# Nanobody variants against a DUF3127 domain-containing protein

The target was a DUF3127 domain-containing protein from the Bacteroidota/Chlorobiota group.

Target sequence: MNYELTGKLVEKFDTQKIGENFQKREFILEIVDNRNGTEYTDYIKFQLVKDKCGVLDNYDMNQDIKVNFNIRGRKFDKEGKTTYFTNLEAWKIEKMVPLRQ

Starting nanobody, numbered sequentially rather than by an antibody scheme: QVQLQESGGGLVQPGGSLRLSCAASGSIDLFLFQGWYRQAPGKQRELVAAIYINGLLDYADSVKGRFTISRDNAKNTVYLQMNSLKPEDTAVYYCTADLDYDDSDYWGQGTQVTVSS

In silico complex, binder last:
Amino acid sequence: MNYELTGKLVEKFDTQKIGENFQKREFILEIVDNRNGTEYTDYIKFQLVKDKCGVLDNYDMNQDIKVNFNIRGRKFDKEGKTTYFTNLEAWKIEKMVPLRQ
Amino acid sequence: QVQLQESGGGLVQPGGSLRLSCAASGSIDLFLFQGWYRQAPGKQRELVAAIYINGLLDYADSVKGRFTISRDNAKNTVYLQMNSLKPEDTAVYYCTADLDYDDSDYWGQGTQVTVSS
């Protein structure tokens, strides 16, 4: 199921590489939500993988963007221990288009 | 293709210390699991210490309080600090890792640690 969130690009991390073909790049989206006069701020970490990592270079710090993503969950079993982790994997980024352009 | 290279093994007196290093050919931030195993002659390979991606550490009971696993992400290197070494710690030590997007685990060639008695 595809998800989308809109917010401000507040952090771009360096691309992490391993082996010949794998890379990952993380970024942080600031999301501000107003409920009944109270402002709530979340900082959400997304990742881009493989050939998508370079897409982030087309966007400036503090720019408002829309991120399309999947929620990815992993189960990892090793030495009798189980680890679960969840990632937000972005597959599309767009500039926000004002309603009154 | 991920490569792991151990170093720091050698001959040491009982009660001495050694620090093993495992240099990776890429970002260790991408590992789900990083571990040190050892194998003495005639014995099965055993887990000595491990770091999981979520920060969980695990140690064999026989090394708790004496050995410390750590990592330096900037150098893509995992360490095993071995203090208060005993003759029973004599073995070949292997660095291993499991990668986030690969079904295979990776192993170094091993480094010999000998605690003379």
């Amino acid at each position: 199921m595809n998800y989308e969130l809109t917010g401000k690009l507040v952090e771009k991390f360096d691309t992490q590489k391993i082996g010949e073909n794998f890379q990952k790049r993380e970024f942080i989206l600031e999301i501000v939500d107003n409920r009944n006069g109270t402002e709530y701020t979340d900082y959400i970490k997304f990742q881009l993988v493989k050939d998508k990592c370079g897409v982030l270079d087309n966007y400036d710090m503090n720019q408002d963007i829309k991120v399309n993503f999947n929620i990815r969950g992993r189960k990892f079993d090793k030495e009798g221990k189980t680890t679960y982790f969840t990632n937000l994997e972005a597959w599309k980024i767009e500039k926000m288009v004002p309603l009154r352009q | 293709q991920v490569q792991l290279q151990e170093s720091g093994g050698g001959l040491v007196q009982p009660g001495g210390s050694l620090r093993l290093s495992c240099a990776a050919s890429g970002s260790i931030d991408l590992f789900l699991f990083q571990g040190w195993y050892r194998q003495a002659p005639g014995k099965q390979r055993e887990l000595v210490a491990a770091i999981y991606i979520n920060g969980l550490l695990d140690y064999a009971d026989s090394v708790k309080g004496r050995f410390t696993i750590s990592r330096d992400n900037a150098k893509n290197t995992v360490y095993l600090q071995m203090n208060s070494l005993k003759p029973e710690d004599t073995a070949v030590y292997y660095c291993t890792a499991d990668l986030d997007y690969d079904d295979s685990d990776y192993w170094g060639q091993g480094t010999q640690v000998t605690v003379s008695s």

All structures and effects on binding described here were computed, not measured in a laboratory.

1. Leu30→Gln in CDR1 and Asp103→Tyr in CDR3 gave higher predicted affinity than the starting design. Leu30 had rested against the target's Gln16, Lys17, Ile18, Phe22 and Lys24. The polar Gln30 kept Gln16 and hydrogen-bonded to Lys24, while Tyr103 lay against target Arg74, where the aspartate had lacked a steady partner. Nearby, binder Ile28 gained contact with target Ile18 and Gly19, binder Val2 and Phe31 left Ile18, and the backbone hydrogen bond with target Lys17 passed from binder Ser27 to Asp29. Either change could have been responsible, and the variant became the template for further changes.

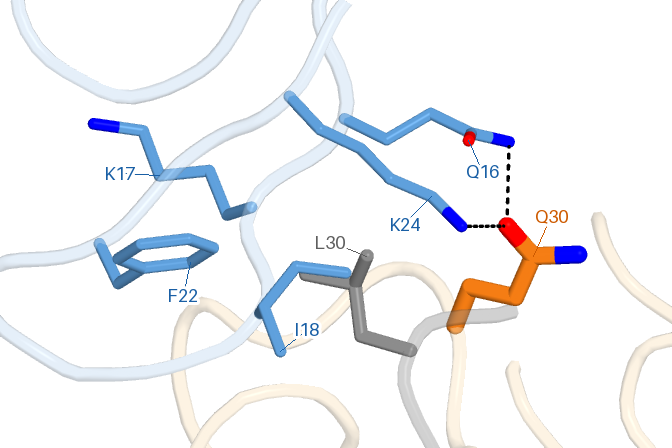
Leu30→Gln, with the old side chain gray, the new one orange, and target Gln16, Lys17, Ile18, Phe22 and Lys24 blue. These views use one predicted model apiece and draw its polar contacts as dashes; the description keeps to bonds found in a majority of the models.

2. With Asn54→Tyr in CDR2 and Asp98→Tyr in CDR3, the modelled interface deteriorated sharply. In the template, Asn54 touched target Phe85, and Asp98 sat against target Phe76 while forming a salt bridge with Lys78. The variant could not be placed reliably, so its contacts were unknown. Losing the charge pair or crowding the site with two large rings may have been the cause. Neither change was kept.

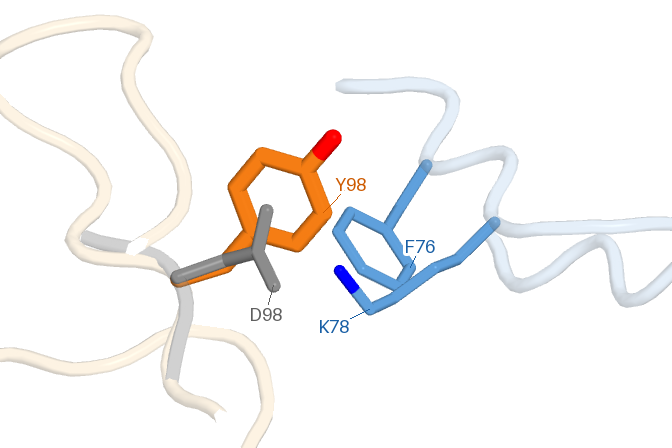
Asp98→Tyr beside target Phe76 and Lys78, with the variant overlaid on the template's pose.

3. Tyr52→Phe in CDR2 and Asp100→Gly in CDR3 left predicted affinity far lower. Tyr52 had covered the target's Phe76, Thr83 and Phe85, and Asp100 had touched its Ile18 and paired with both Lys24 and Arg74. No dependable binding mode emerged. Phenylalanine lacked only the hydroxyl, whereas glycine removed the charge behind two salt bridges and may have loosened the loop, but the effects could not be separated. The template stayed.

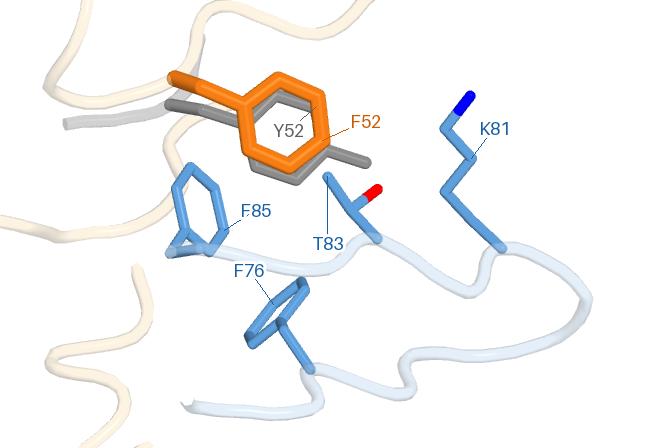
Tyr52→Phe among target Phe76, Lys81, Thr83 and Phe85.

4. Predicted affinity was much lower after Ile53→Ser in CDR2 and Thr96→Asp in CDR3. Ile53 had leaned on target Phe85 and Thr96 on target Lys78, and the variant's placement was uncertain. Serine offered the phenyl ring less nonpolar surface. Aspartate might have suited a lysine, but it perhaps added charge too close to the binder's own Asp98. Both changes were dropped.

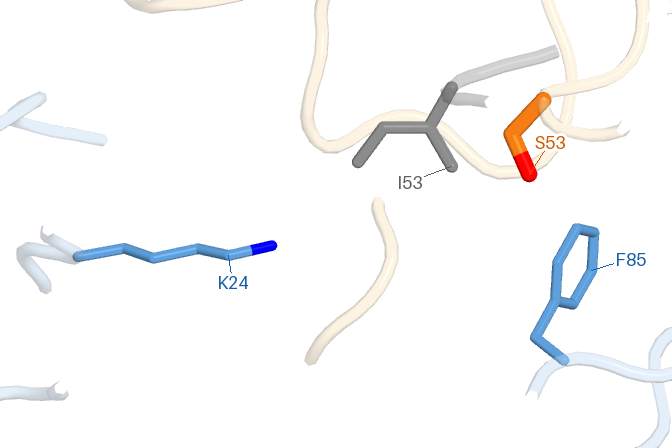
Ile53→Ser, shown with target Lys24 and Phe85.

5. Phe33→Met in CDR1, together with the reversal Tyr103→Asp in CDR3, improved the modelled interface. Met33 met the same target residues as the phenylalanine, Phe76 and Lys78, and its flexible chain may have fitted them more easily. Asp103 now formed a salt bridge with target Arg74, which the tyrosine had only rested against. Binder Asp102 gained a backbone hydrogen bond to that arginine, while binder Leu99 lost touch with target Ile18. Neither change was tested alone, and both entered the new template.

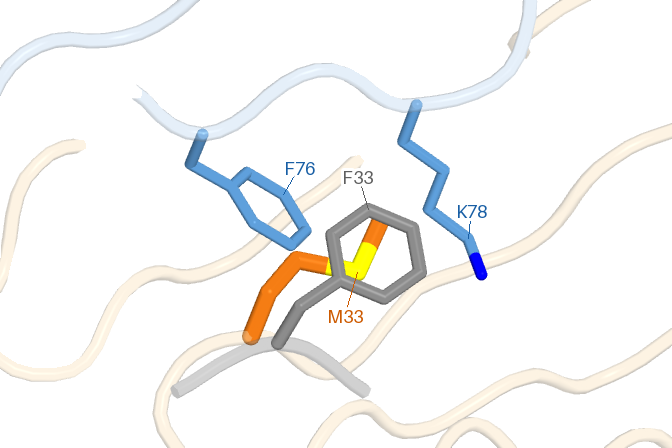
Phe33→Met next to target Phe76 and Lys78.

6. Combining Tyr52→Leu in CDR2 with Asp98→Ser in CDR3 made predicted affinity far lower. Tyr52 had spanned target Phe76, Thr83 and Phe85 and hydrogen-bonded to Thr83, whereas leucine reached only Phe85. Ser98 still touched target Phe76, but held Lys78 by a hydrogen bond in place of the aspartate's packing and salt bridge. Reduced coverage of the aromatic patch and the missing charge were both plausible causes. The template was retained.

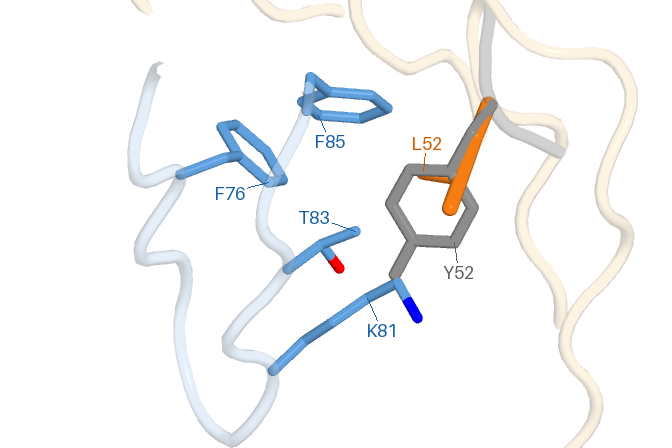
Tyr52→Leu with target Phe76, Lys81, Thr83 and Phe85.

7. Leu32→Arg in CDR1 and Asp105→Trp in CDR3 caused a large deterioration of the modelled interface. Leu32 had nestled among the target's Arg74, Phe76 and Phe85, and Asp105 had formed a salt bridge with its Lys78. The prediction settled on no clear arrangement. Arginine would have brought positive charge beside Arg74 and tryptophan removed a partner for Lys78, both probably unwelcome on this basic surface. The pair was discarded.

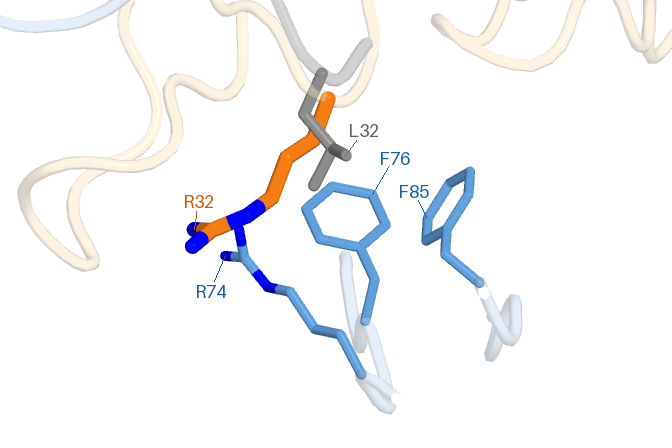
Leu32→Arg superimposed on the template's pose, near target Arg74, Phe76 and Phe85.

8. Two CDR1 changes, Asp29→Asn and Leu32→Asp, gave much lower predicted affinity. Asp29 had lain along target Gln16 and Lys17, hydrogen-bonding to the latter's backbone. Asparagine could in principle have made similar bonds, though no trustworthy structure was available to show it. Aspartate at position 32 would have complemented target Arg74, but it likely sacrificed the leucine's hydrophobic contact with target Phe76 and Phe85. The template was unchanged.

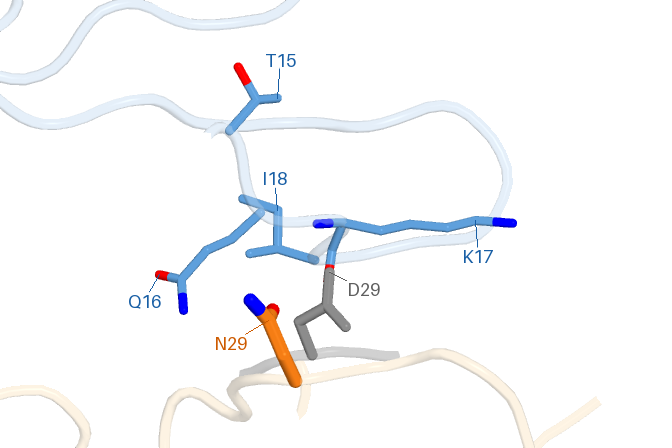
Asp29→Asn laid onto the template's pose, alongside target Thr15, Gln16, Lys17 and Ile18.

9. When Gln30→Trp in CDR1 was paired with Asp105→Tyr in CDR3, the modelled interface deteriorated severely. Gln30 had touched target Gln16 and hydrogen-bonded to Lys24, and Asp105 had balanced the charge of target Lys78. Where the new rings would sit was unresolved. Each displaced a lysine's polar partner, which suggested that aromatic bulk was a poor substitute at one or both sites. Neither was carried forward.

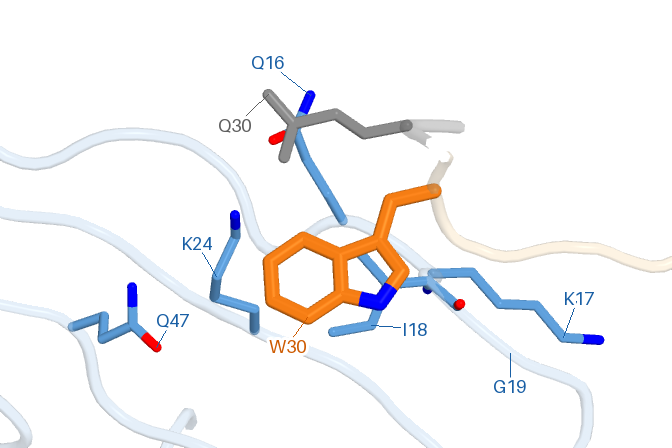
Gln30→Trp overlaid on the template's pose, with target residues including Gln16, Ile18 and Lys24.

10. Tyr52→His in CDR2 and Tyr101→Arg in CDR3 sent predicted affinity far lower. Tyr101 had contacted the target's Ile18, Phe22 and Val49 and hydrogen-bonded to its Gln47. The variant had no well-defined position on the target. Arginine may have been ill suited to those largely nonpolar neighbours, and the smaller, more polar histidine may have covered target Phe76 and Phe85 less well than Tyr52. The template stood.

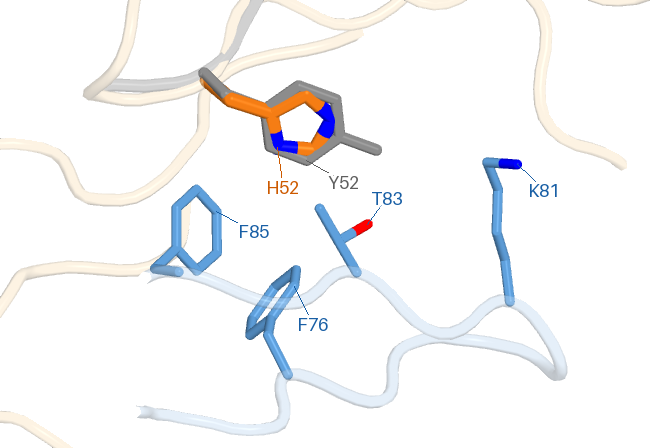
Tyr52→His placed on the template's pose, among target Phe76, Lys81, Thr83 and Phe85.

11. After Gln30→Gly in CDR1 and Asp100→Tyr in CDR3, the modelled interface deteriorated greatly. Both original residues had engaged target Lys24, Gln30 through a hydrogen bond and Asp100 through a salt bridge, and Asp100 had also paired with target Arg74. New contacts could not be assigned, but stripping Lys24 of two partners at once was a reasonable explanation. The variant was set aside.

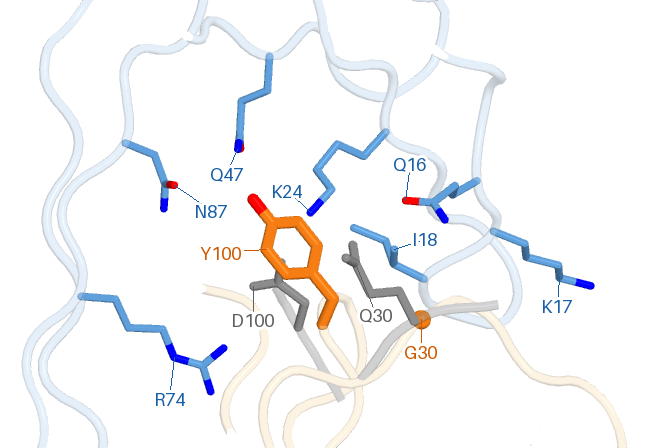
Asp100→Tyr and Gln30→Gly overlaid on the template's pose, with target residues including Gln16, Ile18, Lys24 and Arg74.

12. Leu32→Ser in CDR1 with Asp100→Leu in CDR3 yielded much lower predicted affinity. The complex was too uncertain to read. Serine was probably too small and polar to replace Leu32 against target Phe76 and Phe85. Leucine at position 100 might have preserved contact with target Ile18, but it could not form salt bridges with Lys24 and Arg74. Both changes were abandoned.

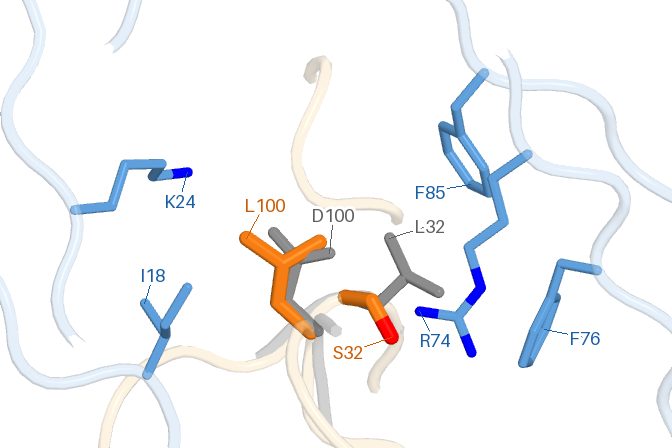
Asp100→Leu and Leu32→Ser superimposed on the template's pose, beside target Ile18, Lys24, Arg74, Phe76 and Phe85.

13. For Leu32→Ala in CDR1 and Asp98→Glu in CDR3, predicted affinity was far lower, and no reliable structure resulted. Both changes preserved chemical character and altered size. Alanine may have left a gap beside target Arg74, Phe76 and Phe85, while glutamate's extra methylene may have spoiled the fit that Asp98 had with target Phe76 and Lys78. The template was kept.

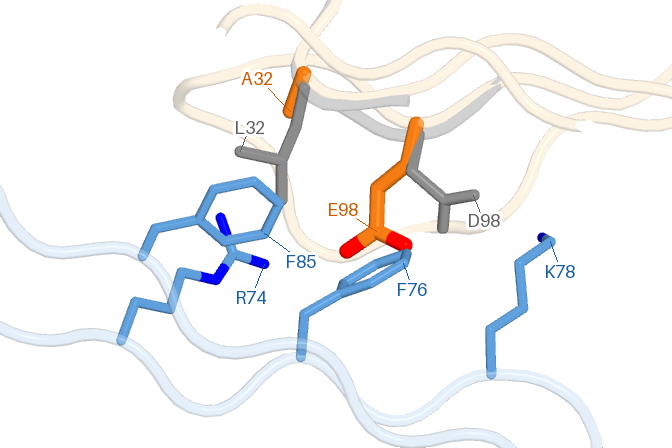
Asp98→Glu and Leu32→Ala laid onto the template's pose, with target Arg74, Phe76, Lys78 and Phe85.

14. Two CDR3 changes, Tyr101→Ile and Asp105→Glu, gave higher predicted affinity. Ile101 kept the tyrosine's contacts with target Ile18 and Phe22 and added Gly19, giving up Val49 and the hydrogen bond to Gln47. Glu105 preserved the salt bridge with target Lys78, although it lay near the like charge of target Glu79. Binder Leu47, in the framework, lost contact with target Lys81. A compact hydrophobic residue may have suited the patch around Ile18, but these mixed contacts did not clearly explain the gain. The variant became the template.

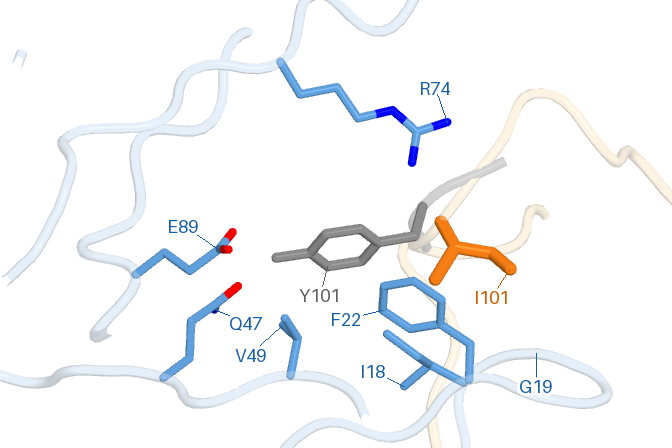
Tyr101→Ile with target residues including Ile18, Gly19, Phe22, Gln47 and Val49.

15. Tyr52→Trp in CDR2 and Ile101→Lys in CDR3 made the modelled interface deteriorate steeply, leaving the binder's orientation in doubt. Tryptophan was still aromatic but perhaps too broad for the tyrosine's place on target Phe76 and Phe85. Lysine introduced a charge where Ile101 had met the nonpolar surface of target Ile18, Gly19 and Phe22. Neither change was adopted.

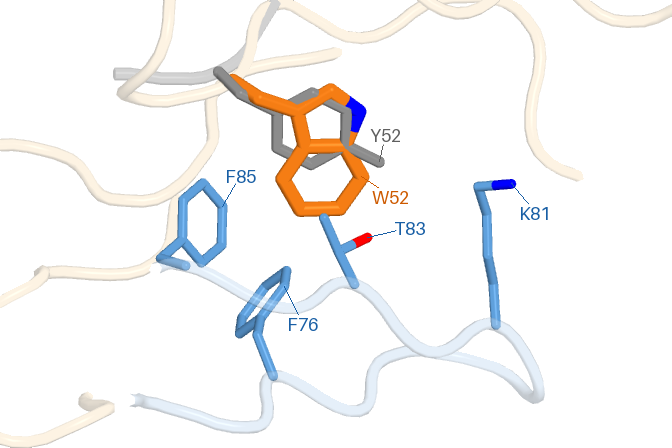
Tyr52→Trp overlaid on the template's pose, near target Phe76, Lys81, Thr83 and Phe85.

16. With Thr96→Val and Asp102→Glu, both in CDR3, predicted affinity was much lower. Thr96 had touched target Lys78 and hydrogen-bonded to it, and valine had a similar shape but no hydroxyl for such a bond. Asp102 had engaged target Arg74 through a backbone hydrogen bond, so any cost of a longer side chain was not evident from the contacts. The variant's own geometry was uncertain, and the template remained.

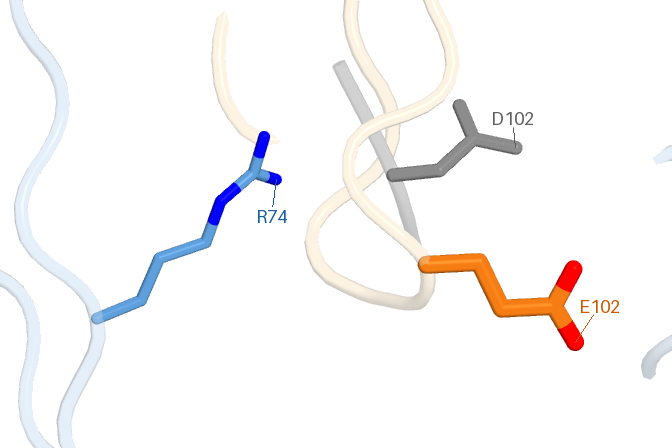
Asp102→Glu shown with target Arg74.

17. Ser27→Phe in CDR1 and Leu99→Ile in CDR3 led to a severe deterioration of the modelled interface. Ser27 had rested on target Lys17 and hydrogen-bonded to it, and Leu99 had made a backbone hydrogen bond to target Arg74. No credible placement was found. Phenylalanine may have been too bulky and nonpolar, or isoleucine's branch near the backbone may have distorted CDR3. Both changes were left out.

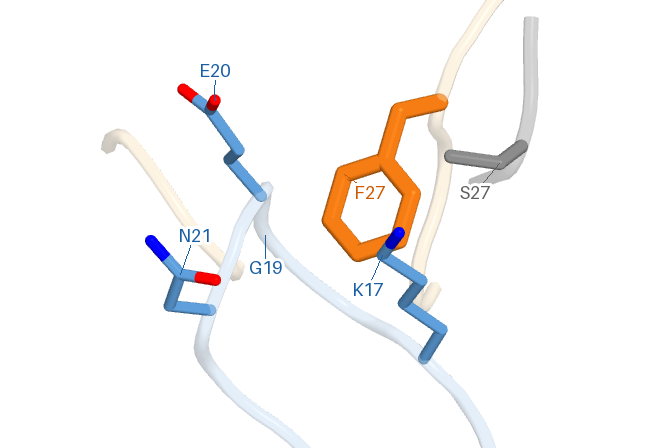
Ser27→Phe superimposed on the template's pose, beside target Lys17, Gly19, Glu20 and Asn21.

The best design overall was variant 14, which differed from the start by Leu30→Gln, Phe33→Met, Tyr101→Ile and Asp105→Glu. Its predicted affinity was far higher than the starting nanobody's, and its interface was modelled with confidence.

Final sequence: QVQLQESGGGLVQPGGSLRLSCAASGSIDQFLMQGWYRQAPGKQRELVAAIYINGLLDYADSVKGRFTISRDNAKNTVYLQMNSLKPEDTAVYYCTADLDIDDSEYWGQGTQVTVSS

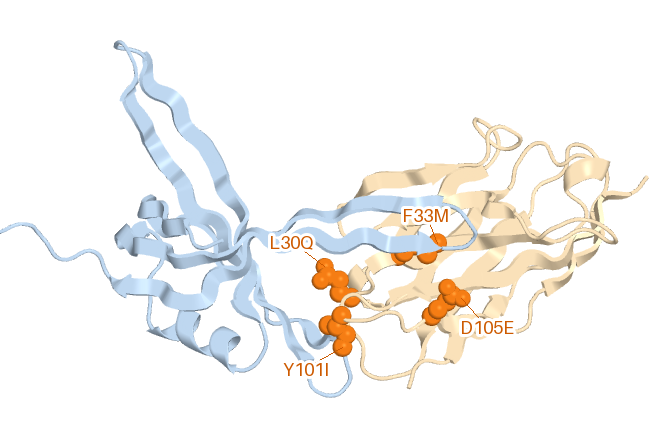
The whole final complex, with the target pale blue, the binder pale orange and the side chains that differ from the start as orange spheres.

Because changes came in pairs, the preferences at single positions were inferences. The predictions favored acidic and polar binder residues opposite the target's basic ones. Asp98, Glu105 and Thr96 surrounded target Lys78, Asp100 and Gln30 held target Lys24, and Asp58 paired with target Lys81. Target Arg74 received a salt bridge from Asp103 and backbone hydrogen bonds from binder residues 99, 100 and 102.

They also favored well-sized hydrophobic side chains on two patches. Binder Leu32, Met33, Tyr52 and Ile53 covered the patch formed by target Phe76 and Phe85. Binder Ile28 and Ile101 covered the one around target Ile18, next to the backbone pairing of binder Asp29 with target Lys17.

Every variant that replaced binder Leu32, Tyr52, Asp98 or Asp100 had far lower predicted affinity, even with similar substitutes such as Phe52 or Glu98. The predictions therefore favored keeping those four, and avoiding positive charge at binder positions 32 and 101 and aromatic rings in place of the polar residues at 27, 30 and 105.